The target is a bacterial glycosyl-4,4'-diaponeurosporenoate acyltransferase, or possibly one domain of it. Its site combines helices rich in lysine and arginine with a loop bearing aromatic side chains.

Target sequence: MFSPESLVKWYFTPKPFEKDGKVYEQLGIKHLEKLVVMIGTHFNSTHYFLKDFSISSLTHYEMNTRFFESTHLKGFGALVVAAVIVSPLTREGAAIAIAGAGMNLALVALQRYNRSRIYSIYDRKGLDH

Starting nanobody: QVKLQESGGGLVQPGGSLRLSCASSVPVDDIFAMGWYRQAPGKQRELVAGIQSFGAINYADSVKGRFTISRDDAKNTVFLQMNSLTTEDTAVYYCNALDSNPNGDPEYWGQGTQVTVSS

Residues are numbered sequentially along each chain, without an antibody scheme. All structures and binding changes are computed predictions, not measurements. Each round edits the reference, the best design so far.

## Round 1

Problem: What does lengthening a CDR1 acid with D29E do?

Solution: Predicted binding is essentially unchanged, so the reference stays. Asp29 only grazes target Lys30, and glutamate finds no lasting partner. Binder Phe32 also loses its packing on target Leu50.

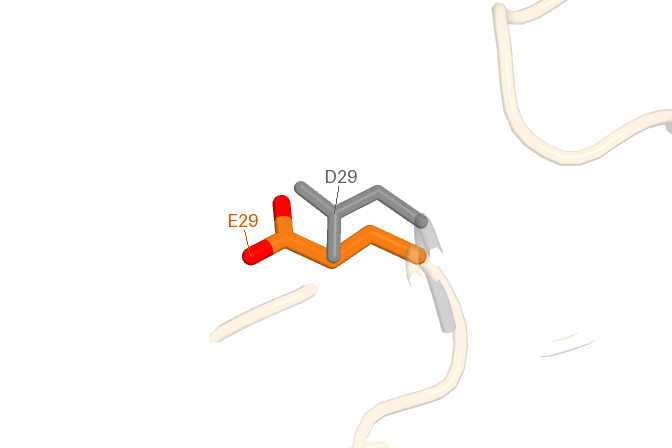
D29E, with the old side chain gray and the new orange; target residues, blue in close-ups, are too distant to appear. In every panel, a dashed line is a polar contact in that particular model; a bond that most other predictions lack is treated as absent in the text.

## Round 2

Problem: How does the same swap fare in CDR3, as D105E?

Solution: Predicted binding is improved, and the edit is kept. Asp105 has no stable contact, whereas Glu105 makes a backbone hydrogen bond to target Arg124. The longer side chain may help indirectly, by repositioning the loop.

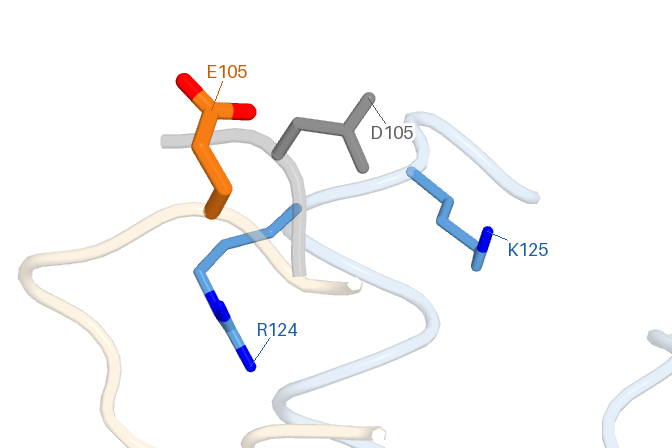
D105E beside target Arg124 and Lys125.

## Round 3

Problem: What follows from F32Y/S53G/I57E/D99S, spanning all three CDRs?

Solution: Predicted binding is greatly reduced, with no reliable pose. In the reference, Phe32 packs against target Arg117, Ile118 and Ile121, Ile57 brushes target Phe49, and Ser53 and the Asp99 backbone hydrogen-bond to target arginines. No single edit can be blamed.

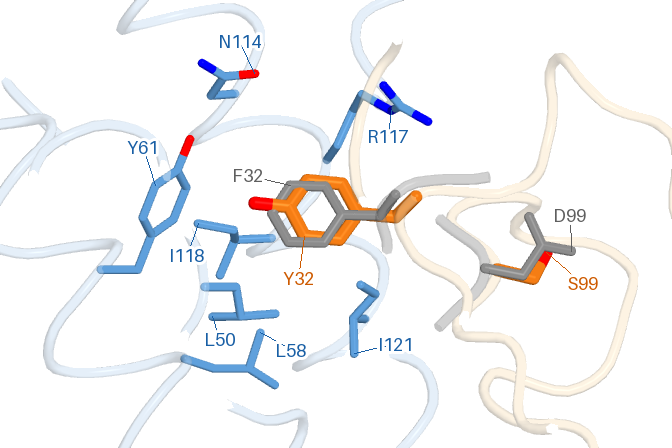
F32Y/D99S with target residues including Arg117, Ile118 and Ile121.

## Round 4

Problem: What does D30E/I31V/S53D/F54N do in CDR1 and CDR2?

Solution: It is expected to enhance affinity and becomes the reference. Where Ser53 hydrogen-bonds to target Arg117, Asp53 forms salt bridges with both Arg117 and Lys30, despite the target's nearby Glu33. Asn54 keeps phenylalanine's packing on Glu33, adds a hydrogen bond to it and reaches target Val37.

Binder position 30 gives up its bridge to Lys30, while 31 remains marginal. The CDR2 gains plausibly outweigh that loss, though no edit is tested alone.

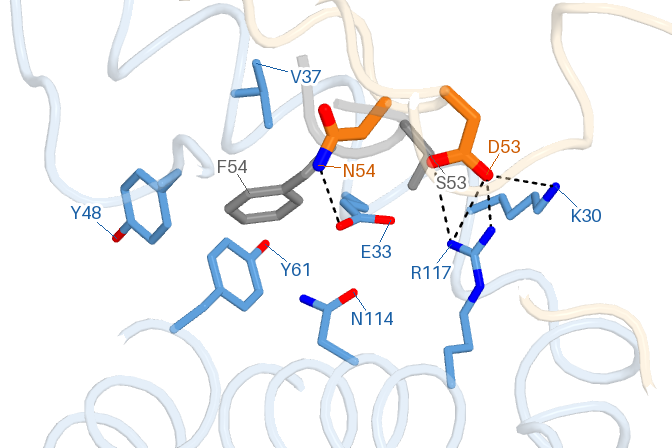
S53D/F54N near target Lys30, Glu33, Val37 and Arg117.

## Round 5

Problem: How does N54R/L98E/P106V/E107Y, in CDR2 and CDR3, compare?

Solution: The variant is predicted to bind far more weakly and cannot be placed with confidence. Besides Asn54, it replaces Leu98 and Pro106, which both pack against the target, and Glu107, which pairs with target Lys125. Any of these could matter.

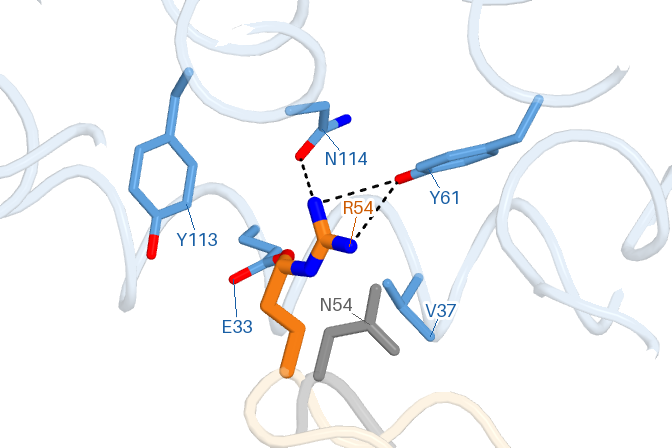
N54R with target Glu33, Val37 and Tyr61.

## Round 6

Problem: What happens to CDR3 with E105W/P106Q?

Solution: Predicted binding falls sharply. Trp105 trades the backbone bond to target Arg124 for packing on Ile121, and Gln106 loses proline's contacts with target Arg124 and Lys125. Binder Ser100 loses its hydrogen bonds and Asp53 its bridge to target Lys30, suggesting a wider shift.

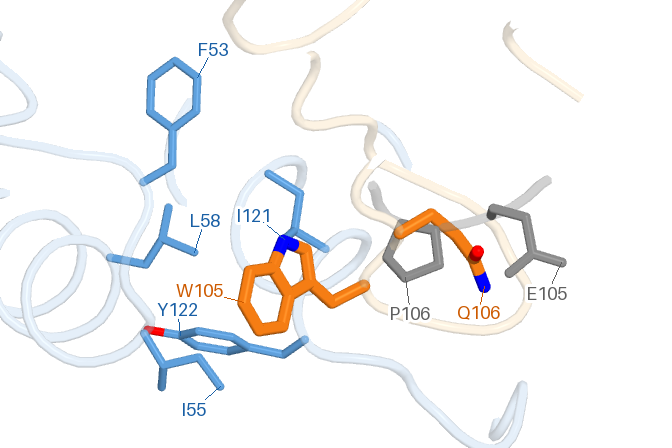
E105W/P106Q near target Phe53, Ile121 and Tyr122, with the old binder overlaid on the new pose.

## Round 7

Problem: What is the effect of D99Y in CDR3?

Solution: It is expected to reduce affinity. The backbone bond to target Arg124 survives, but neighboring binder Ser100 loses its hydrogen bond to target Arg117. Perhaps the bulky ring nudges the loop.

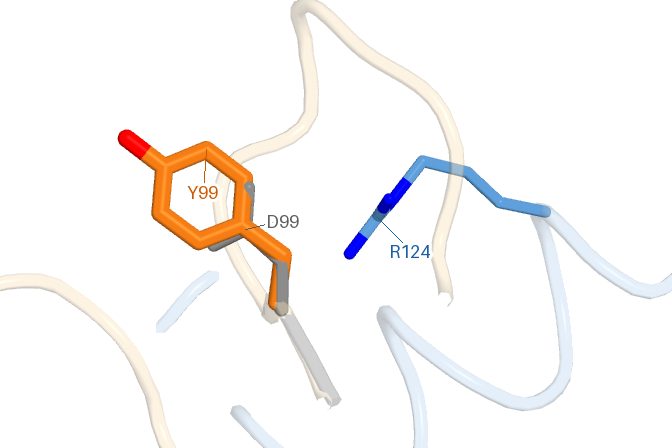
D99Y beside target Arg124.

## Round 8

Problem: What does the CDR2 edit N54R do alone?

Solution: Predicted binding is greatly reduced. Arginine retains packing on target Glu33 and Val37, forms a salt bridge with Glu33, and hydrogen-bonds to target Tyr61 and the Tyr48 backbone. These gains do not explain the result, though binder Asp53 losing its bridge to target Lys30 may contribute.

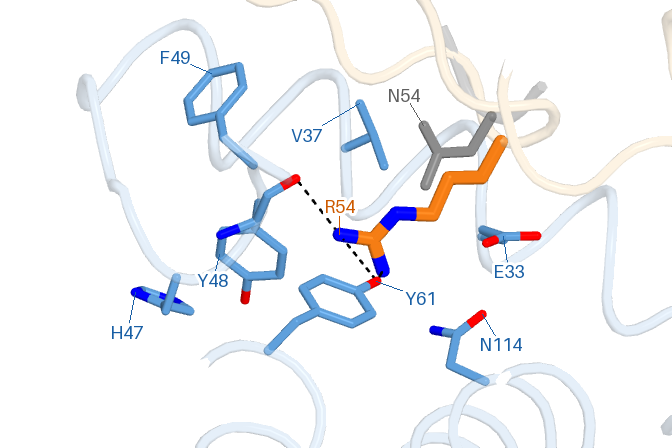
N54R among target Glu33, Val37, Tyr48 and Tyr61.

## Round 9

Problem: How does D29F/N58T, in CDR1 and CDR2, fare?

Solution: This design is predicted to bind more tightly, and both edits carry forward. Position 29 goes from grazing target Lys30 to bonding it through the backbone. Asn58 packs on target Phe49 and bonds to the Lys51 backbone; Thr58 instead packs on Lys51 and bonds to the Leu50 backbone. Binder Asn54 also gains a bond to the target's Tyr48 backbone. Either edit could be responsible.

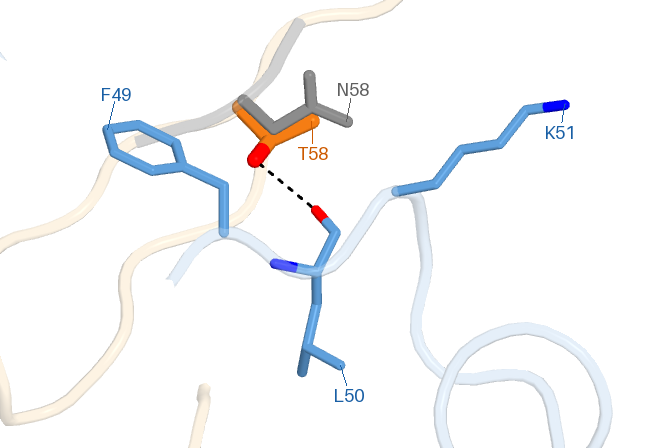
N58T beside target Phe49, Leu50 and Lys51.

## Round 10

Problem: What comes of enlarging two CDR1 residues with A33K/G35Q?

Solution: Expected affinity drops steeply. Like Ala33, both new residues pack on target Phe53, which Gly35 only skims, and Lys33 adds bonds to the target loop's backbone. However, binder Tyr37 loses its hold on Phe53, and Leu47 leaves target Asp52. The added bulk seems to displace these framework contacts.

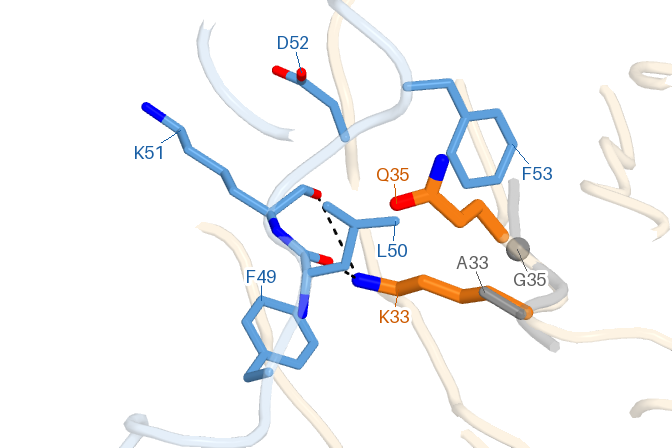
A33K/G35Q against the target loop from Phe49 to Phe53.

## Round 11

Problem: What does F32Y/D53S/G55P/T58S do across CDR1 and CDR2?

Solution: Modelled binding is far weaker, with no dependable pose. Serine cannot supply Asp53's salt bridges, tyrosine adds a hydroxyl where Phe32 meets target Leu50 and Ile121, proline restricts the backbone, and position 58 loses a methyl group. Their effects cannot be separated.

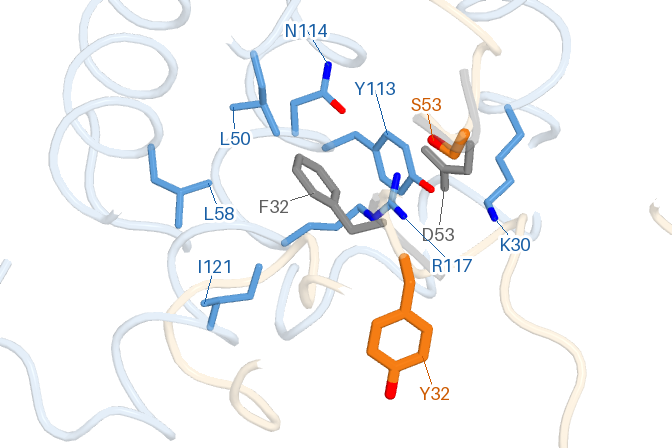
F32Y/D53S overlaid on the reference pose, near target Lys30, Leu50, Arg117 and Ile121.

## Round 12

Problem: What about adding acids to CDR2 and CDR3 with T58E/L98E?

Solution: Predicted binding is greatly reduced, and the pose is uncertain. Leu98 normally rests on target Phe53 and Leu58, where burying a charge would probably be costly. Replacing Thr58 at the target loop may also hurt.

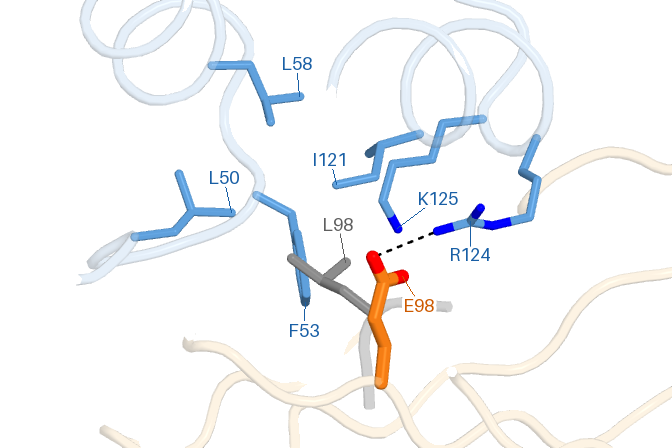
L98E with target Leu50, Phe53 and Leu58.

## Round 13

Problem: How does F29W/E30Q/A56F/N101D, touching every CDR, compare?

Solution: It is expected to reduce affinity markedly. The edited positions largely keep their contacts, including position 56 on target Phe49, but Asp101 lies near target Asp20 and may repel it. Binder Asn54 and Ser100 lose bonds to target Tyr48 and Arg117, respectively. The cause remains unresolved.

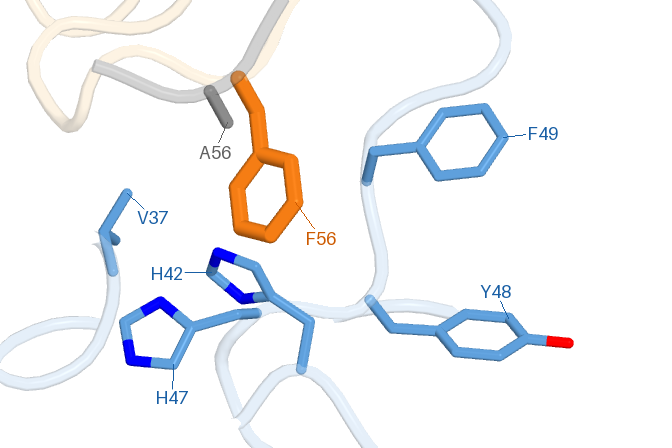
A56F near target Val37, Tyr48 and Phe49.

## Round 14

Problem: What does an aromatic ring do in CDR3, with L98F?

Solution: The variant is predicted to bind much more weakly. Phe98 keeps target Phe53 but exchanges Leu58 for Leu50, Ile121 and Lys125. Binder Tyr37, Leu47 and Gln52 each lose a contact with the target loop, suggesting that the ring is too large.

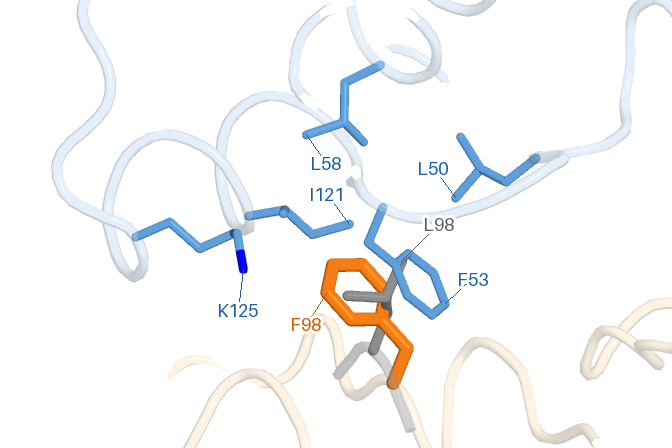
L98F among target Leu50, Phe53, Leu58, Ile121 and Lys125.

## Round 15

Problem: What results from the nonpolar swap N54I in CDR2?

Solution: Predicted binding is reduced by a wide margin. Isoleucine still packs on target Glu33 and Val37 but loses asparagine's hydrogen bonds to Glu33 and the Tyr48 backbone. Together with N54R, this suggests that the position needs both polarity and modest size.

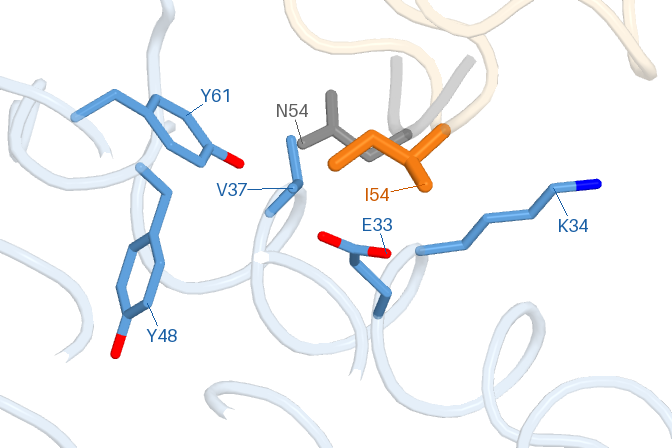
N54I near target Glu33, Val37 and Tyr48.

## What the target wants

The best design carries D29F/D30E/I31V/S53D/F54N/N58T/D105E, from rounds 2, 4 and 9. It is predicted to bind far more tightly than the start, with a confidently modelled interface.

Final sequence: QVKLQESGGGLVQPGGSLRLSCASSVPVFEVFAMGWYRQAPGKQRELVAGIQDNGAITYADSVKGRFTISRDDAKNTVFLQMNSLTTEDTAVYYCNALDSNPNGEPEYWGQGTQVTVSS

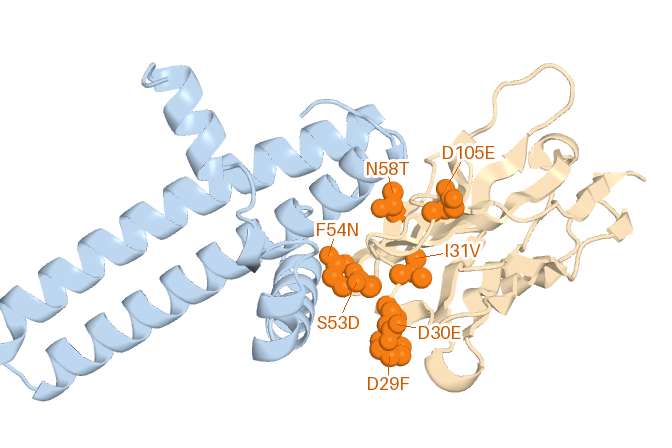
The final complex, with the target pale blue, the binder pale orange and changed side chains as orange spheres.

In CDR2, the predictions favor an acid at 53 between target Lys30 and Arg117, and a compact hydrogen-bonding residue at 54. Binder Gln52 and Thr58 bond to the target loop's backbone.

They also favor closely fitted nonpolar packing: binder Phe32 against target Leu50 and Ile121, and binder Ala33, Tyr37, Leu47 and Leu98 around target Phe53. CDR3 does best with its backbone bonded to target Arg124, Ser100 bonded to target Arg117, and Pro106 and acidic Glu107 against target Lys125.

The predictions disfavor aromatic replacements at binder 98 and 99, and long or nonpolar residues at 54. Combined edits also caution against charge at 98 and bulk at 33 and 35. New contacts can be a poor trade when established ones disappear elsewhere.